# Side-chain swaps in a minibinder against a peptidyl-prolyl isomerase

The target was a peptidyl-prolyl cis-trans isomerase from unclassified Prolixibacteraceae.

Target sequence: MLKSISYTAVLSMLLITSCLTDETDTRTYEQEMIELDVLIQSIIAEGTVVDTTDLGVYYIIEEEGEGDFAQVGDTISIEYAGYLTDGNIFDISSDYYEDGIWEFVYGEQSLITGFDDALSLMRVNREAEFIIPSTLAYGAYGYGSIGSYQTSIFVIKMHDLKPVQDQ

Starting binder sequence: QRPGETDEERARRIVREYERYLGPAARYFWRERGMSPRELAERLERGRERRRREGFTPENPPVRLILERLRRRREARQ

Predicted complex (target, then binder):
Amino acid sequence: MLKSISYTAVLSMLLITSCLTDETDTRTYEQEMIELDVLIQSIIAEGTVVDTTDLGVYYIIEEEGEGDFAQVGDTISIEYAGYLTDGNIFDISSDYYEDGIWEFVYGEQSLITGFDDALSLMRVNREAEFIIPSTLAYGAYGYGSIGSYQTSIFVIKMHDLKPVQDQ
Amino acid sequence: QRPGETDEERARRIVREYERYLGPAARYFWRERGMSPRELAERLERGRERRRREGFTPENPPVRLILERLRRRREARQ
Repeated sequence: MLKSISYTAVLSMLLITSCLTDETDTRTYEQEMIELDVLIQSIIAEGTVVDTTDLGVYYIIEEEGEGDFAQVGDTISIEYAGYLTDGNIFDISSDYYEDGIWEFVYGEQSLITGFDDALSLMRVNREAEFIIPSTLAYGAYGYGSIGSYQTSIFVIKMHDLKPVQDQ
Repeated sequence: QRPGETDEERARRIVREYERYLGPAARYFWRERGMSPRELAERLERGRERRRREGFTPENPPVRLILERLRRRREARQ
């Protein structure tokens, strides 16, 4: 009797509290970190080598490429796609460029921090995947269809690099 | 949909068109979530439609994180 009543009262209080608060977004940074850890450990368990930048971007090299790594000031040509952990592709360079190749001067564009960091690890013919925590991407606010505290995953292929020193 | 193409054939074609953009982490999501080619194709197409509806341009794609957009969103919440 008393246990049933107490359980029902507690459950009702939780439901009422949920109804009285703004339910548009209750996701937290801690939830993202747990999900990210599960993802990374699962990838490692399958035998994939996962490295990390000093800023905390995780990366996986698919094709090593060759030559010098990109430096701020270099003109680079890349192809990219960005997706969330549910498989949703929210950004893709083929939406904007006929061959999917975006050419720009590294350092001249305002990019999400984790993507900018990832570019420093790219060289010609490198293909890599970058798993970027929300603090280095769209943060607590999200952007468009990207919700709060969402890990972003970017696949980047570098096609060309024209060093600033040769210009 | 192409003439004579079944729904499953269409789904597999769509998935193949996107595979060049999916790395090991994305392939893990396919296997871990148990998605059929049809389910994955539907998600990919919903994503494409969402991107079209949001009206992104080369000057303002999500990856070029427009610090001003994030600042405006933060200010609007205050």

All structures and binding outcomes described here were computed rather than measured.

## Candidate 1: positions 25, 26 and 43

The predicted verdict on swapping the binder's alanine 25 to valine, alanine 26 to tyrosine and arginine 43 to lysine was improved binding.

Val25 kept alanine's backbone hydrogen bond to target Glu129 and extended to a largely nonpolar patch including Leu39, Ile43, Ile131 and Ile153. Tyr26 stayed against target Tyr83 and added a hydrogen bond to the backbone of Gly87. Lys43 hydrogen-bonded to the backbone of target Asp86, which arginine had only grazed. Filling space around the alanines plausibly helped, although no swap was tested alone. All three entered the template, the best design so far.

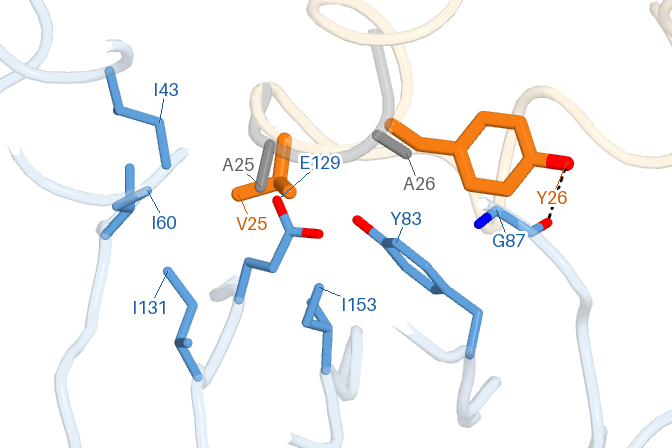
Alanine 25 to valine and alanine 26 to tyrosine near target Tyr83, Gly87, Glu129 and Ile131, with old side chains gray, new ones orange and target residues blue. These views use one predicted model apiece and draw its polar contacts as dashes; the text counts only contacts that most of the models share.

## Candidate 2: position 64

With arginine 64 swapped to glutamate, the candidate was predicted to bind far less strongly than the template.

Arg64, in the binder's long loop, had hydrogen-bonded to target Gln109. Glutamate reversed the charge and removed a hydrogen-bond donor, either of which may have mattered, but the candidate could not be placed reliably on the target. The template kept arginine.

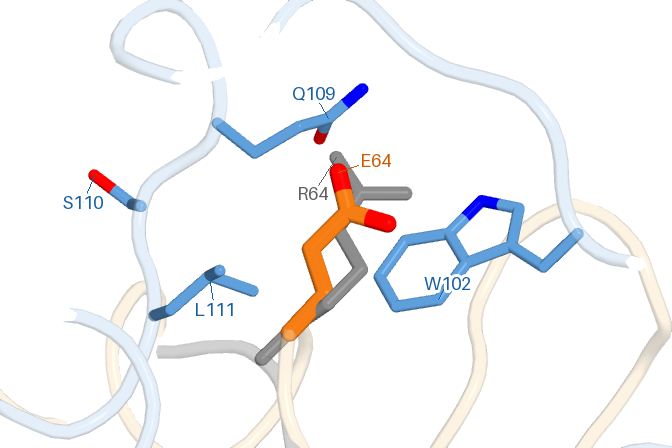
Arginine 64 to glutamate, with target Trp102, Gln109, Ser110 and Leu111.

## Candidate 3: position 47

When it came to glycine 47 to serine, modelled binding got better.

Gly47, in binder helix 3, had scarcely reached target Ile89. Serine rested against that residue and hydrogen-bonded to its backbone and to target Asn88. A small hydroxyl-bearing side chain apparently suited the gap, even though binder Glu54 lost a hydrogen bond to target Ser145. Ser47 was carried forward.

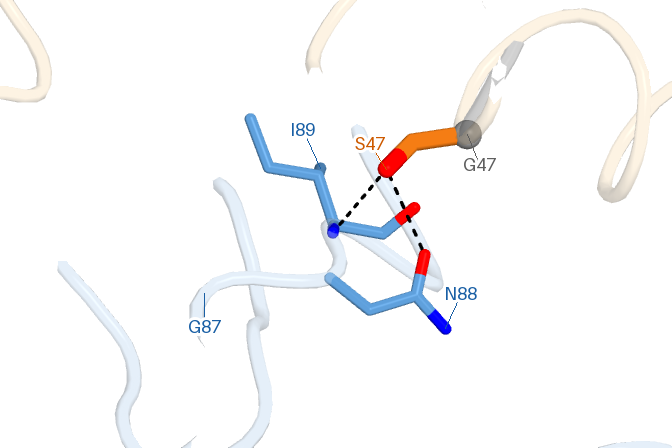
Glycine 47 to serine beside target Gly87, Asn88 and Ile89.

## Candidate 4: positions 47 and 50

For serine 47 to asparagine with arginine 50 to tyrosine, the computed verdict was weaker binding.

Asn47 kept serine's hydrogen-bond partners but leaned on target Asn88 instead of Ile89, while Tyr50 touched target Ser145 as arginine had. Elsewhere, binder Arg27 lost its salt bridge to target Glu62, and binder Tyr21 and Arg51 lost some packing. The bulkier pair may have nudged the binder out of position. Neither swap was kept.

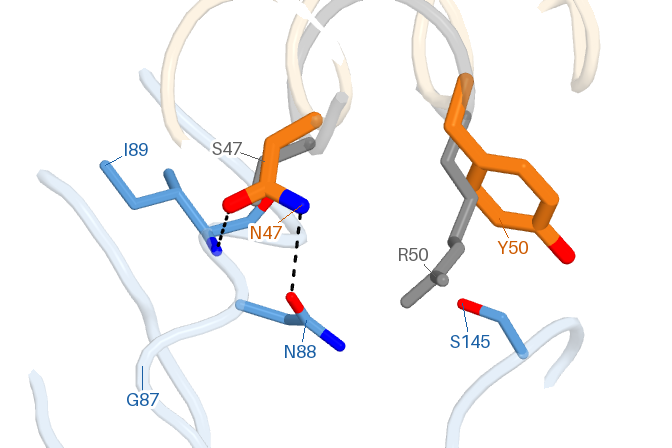
Serine 47 to asparagine and arginine 50 to tyrosine, with target Asn88, Ile89 and Ser145.

## Candidate 5: positions 24, 51 and 62

The candidate combining proline 24 to valine, arginine 51 to glutamate and proline 62 to leucine was expected to bind far less strongly than the template.

No dependable complex emerged. In the template, Pro24 had touched target Glu62, Arg51 had formed a salt bridge with target Asp95, and Pro62 had nestled against target Phe90, Asp91 and Tyr143. Charge repulsion at position 51 and lost proline rigidity were both plausible causes. All three swaps were discarded.

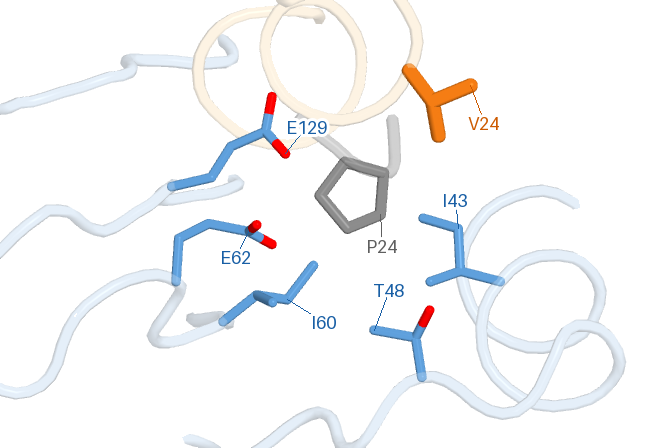
Proline 24 to valine near target Ile60, Glu62 and Glu129, with the candidate laid onto the template's pose.

## Candidate 6: positions 28 and 66

With tyrosine 28 to arginine and isoleucine 66 to threonine, predicted binding got much better.

Tyr28, in binder helix 2, had lain against Leu39 and Ser42 of a target helix. Arginine hydrogen-bonded to Ser42 and paired its positive charge with Glu46 of that helix. In the binder's loop, Ile66 had lacked a consistent partner, whereas threonine met target Ser110 and Leu111. Either site could have supplied the gain, and both swaps joined the template.

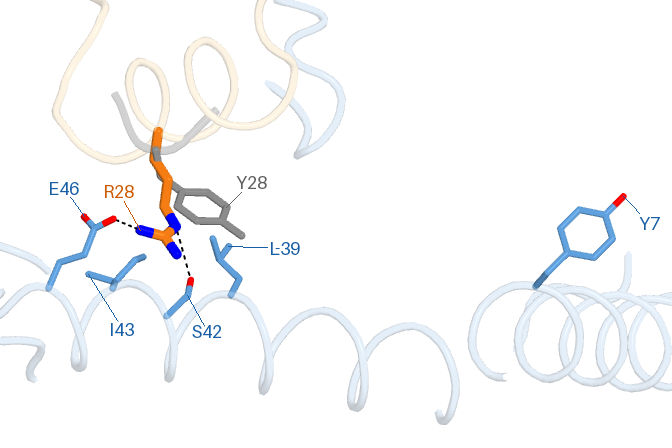
Tyrosine 28 to arginine, with target Leu39, Ser42, Ile43 and Glu46.

## Candidate 7: position 63

The verdict on valine 63 to proline was a large loss of predicted binding.

Binder Val63 had sat among the target's aromatic Trp102, Phe115 and Phe154, with its backbone hydrogen-bonded to target Asp91 and Ile112. Proline lost all of this and merely brushed target Tyr143 as the loop shifted. Because proline has no amide hydrogen and restricts backbone shape, it probably could not reproduce valine's fit. Valine stayed.

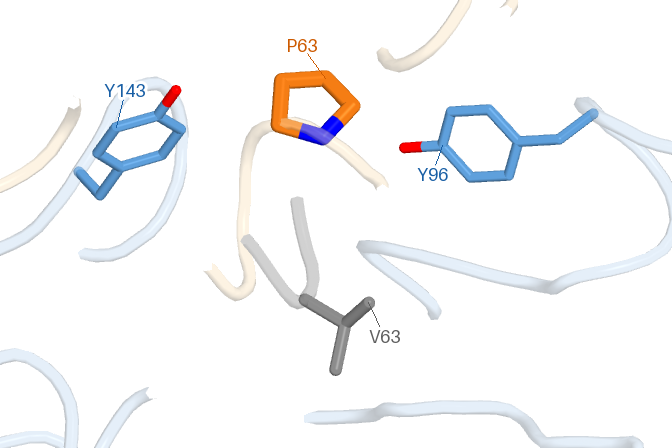
Valine 63 to proline near target Tyr96 and Tyr143, with the old binder laid onto the new pose.

## Candidate 8: position 69

The arginine 69 to leucine candidate was computed to bind less strongly than the template.

Arg69, in binder helix 4, had no lasting contact in the template, and leucine reached target Tyr138 and Tyr143. However, binder Leu65 left those same rings for target Ser110 and Leu111, and binder Arg64 parted from target Gln109. The new leucine seemed to displace a neighbour and disturb the loop, and it was not kept.

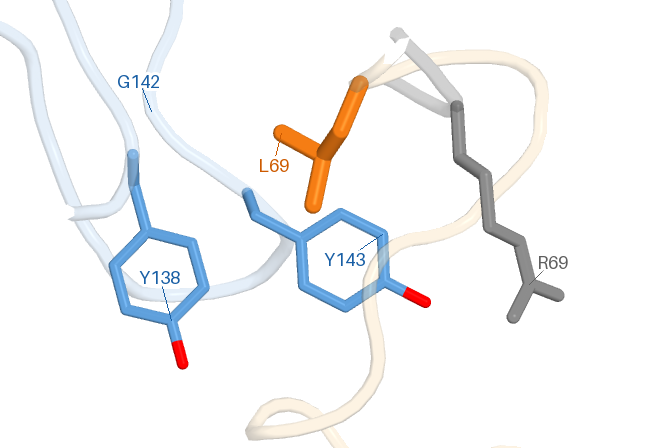
Arginine 69 to leucine beside target Tyr138, Gly142 and Tyr143.

## Candidate 9: position 56

As for phenylalanine 56 to arginine, modelled binding got worse.

Phe56, in the binder's loop, had rested against target Tyr96 and Tyr143. Arginine retained the Tyr96 contact and hydrogen-bonded to the backbone of target Phe90, but gave up Tyr143. A ring appeared to suit this aromatic surface better than a flexible, charged chain. The template was unchanged.

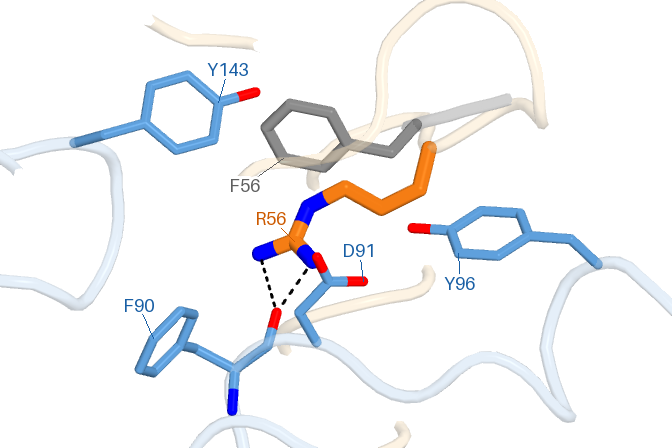
Phenylalanine 56 to arginine, with target Phe90, Asp91, Tyr96 and Tyr143.

## Candidate 10: position 26

For tyrosine 26 to leucine, the predicted verdict was poorer binding.

Binder Tyr26 had spanned target Tyr83, Gly87 and Ile89, hydrogen-bonding to the first two. Leucine touched only Tyr83 and made neither bond. This isolated swap suggested that tyrosine's reach and hydroxyl offered more than nonpolar bulk alone, and Tyr26 remained.

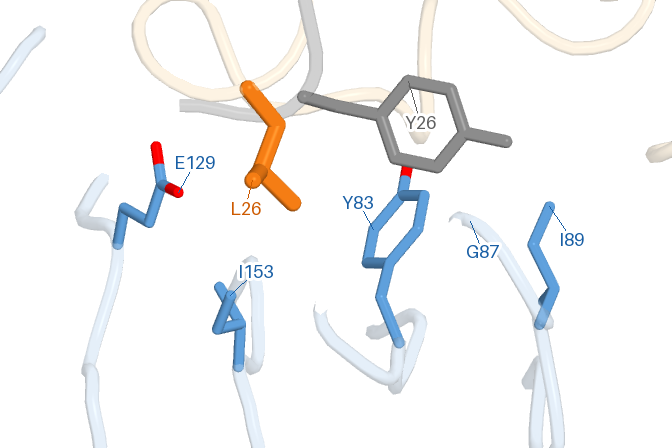
Tyrosine 26 to leucine near target Tyr83, Gly87 and Ile89.

## Candidate 11: position 28

With arginine 28 swapped to histidine, the candidate was predicted to bind about as strongly as the template.

Histidine replaced the salt bridge to target Glu46 with a hydrogen bond, and touched target Ile43 in place of Ser42. A polar partner for Glu46 thus seemed sufficient without a salt bridge. The template retained arginine.

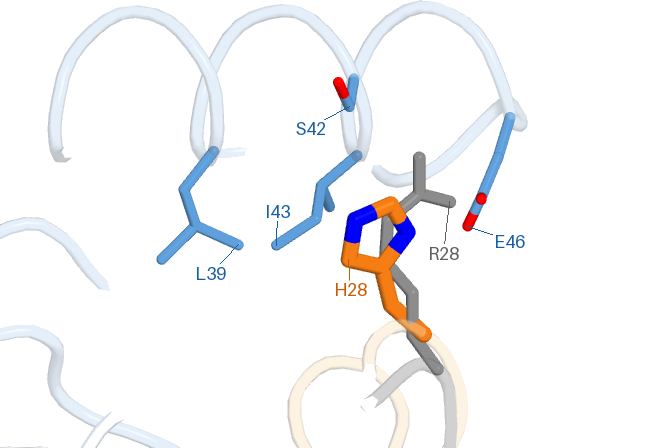
Arginine 28 to histidine, with target Ser42, Ile43 and Glu46.

## Candidate 12: positions 23, 43 and 71

When it came to glycine 23 to glutamine, lysine 43 to tyrosine and arginine 71 to glutamine, computed binding got worse.

Tyr43 preserved lysine's contacts with target Asp86 and Gly87 and added Asn88. Neither glutamine found a stable partner, so Arg71's contact with target Tyr141 disappeared. Binder Val25 also lost its hydrogen bond to target Glu129, perhaps because the preceding turn favored glycine. The effects could not be separated, and all three swaps were dropped.

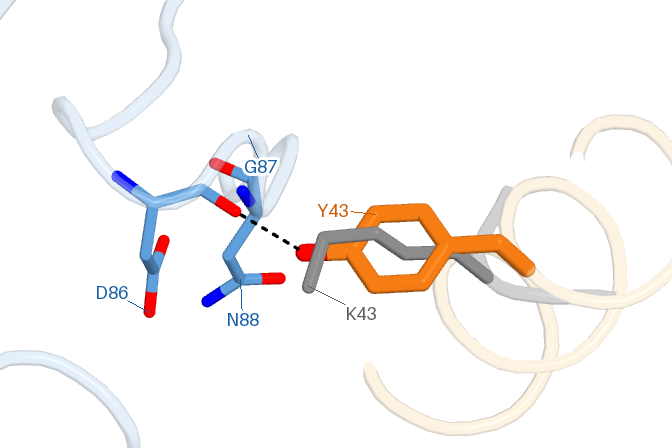
Lysine 43 to tyrosine beside target Asp86, Gly87 and Asn88.

## Candidate 13: position 70

The modelled verdict on leucine 70 to tryptophan was weaker binding.

Leu70, in binder helix 4, had fitted against target Tyr138 and Tyr141, whereas tryptophan only skimmed target Ser110. Binder Arg64 and Leu65 lost the same contacts as in candidate 8. The large ring probably did not fit leucine's space, and leucine stayed.

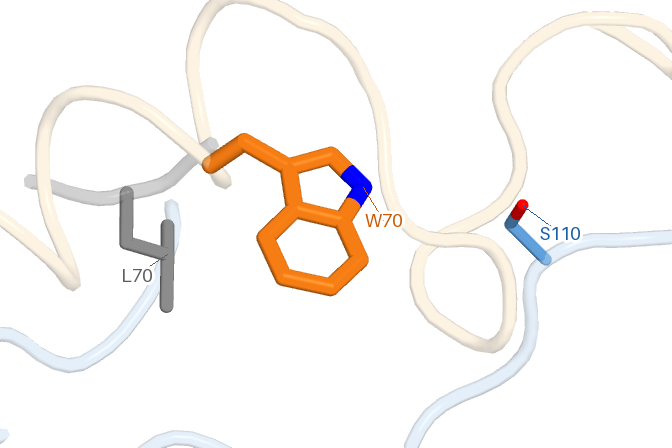
Leucine 70 to tryptophan near target Ser110, with the old binder laid onto the new pose.

## Candidate 14: position 29

The phenylalanine 29 to tryptophan candidate was expected to bind more strongly than the template.

Trp29, in binder helix 2, covered target Asp86 and Gly87 as phenylalanine had, and added a hydrogen bond to the backbone of target Thr85. Nearby, binder Arg27 regained its salt bridge with target Glu62. Tryptophan likely helped by supplying a hydrogen-bond donor while preserving an aromatic face. It joined the template.

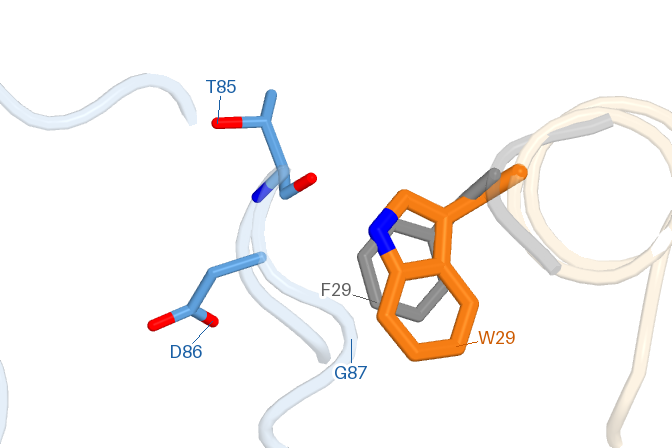
Phenylalanine 29 to tryptophan, with target Thr85, Asp86 and Gly87.

## Candidate 15: positions 61, 66 and 67

With proline 61 to isoleucine, threonine 66 to methionine and leucine 67 to tryptophan, predicted binding got worse.

Ile61 kept proline's contact with target Tyr96 and added Trp102. Met66, however, made only glancing contacts where threonine had met target Ser110 and Leu111, and Trp67 exchanged target Ala137 and Tyr138 for Ser110. The combined bulk may have unsettled the loop and the start of helix 4. None of the swaps was kept.

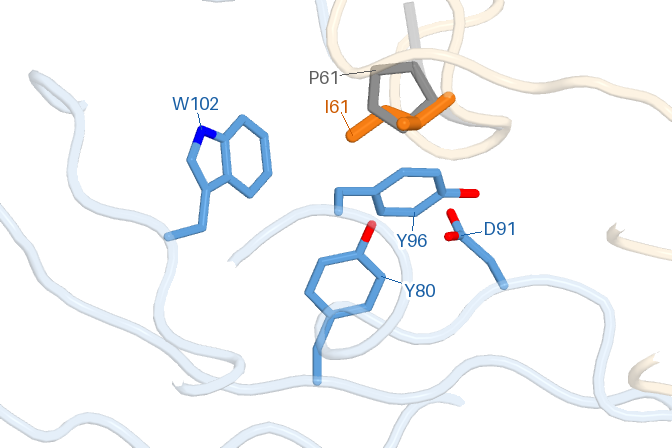
Proline 61 to isoleucine near target Tyr80, Asp91, Tyr96 and Trp102.

## The best design and what the predictions favored

Candidate 14 was best overall, with far better predicted binding than the start and a confidently modelled interface. It carried Val25, Tyr26, Arg28, Trp29, Lys43, Ser47 and Thr66.

Final binder sequence: QRPGETDEERARRIVREYERYLGPVYRRWWRERGMSPRELAEKLERSRERRRREGFTPENPPVRLTLERLRRRREARQ

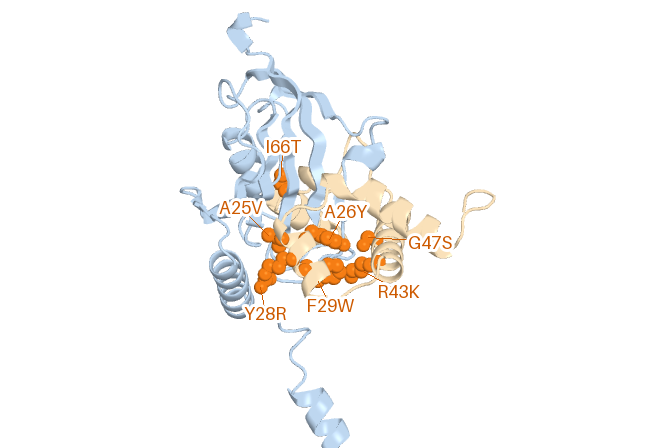
The final complex, with the target pale blue, the binder pale orange and side chains that differ from the start as orange spheres.

The predictions favored a binder loop that seated Val63 among the target's aromatic residues with its backbone hydrogen bonds intact. Around it, they favored arginine at 64, an aromatic ring at 56 and a moderately sized nonpolar side chain at 70.

Along target residues 83 to 89, they favored side chains combining close packing with hydrogen bonds to the target backbone: tyrosine at binder position 26, tryptophan at 29 and a small serine at 47. At binder position 28, either arginine or histidine served as a partner for target Glu46. Binder Val25, Lys43, Arg51, Pro62 and Thr66 also lined the interface, but their support came only from combined swaps.

The predictions argued against proline at 63, glutamate at 64, leucine at 69 and tryptophan at 70. In and around the loop, a new contact tended not to pay when it displaced existing ones.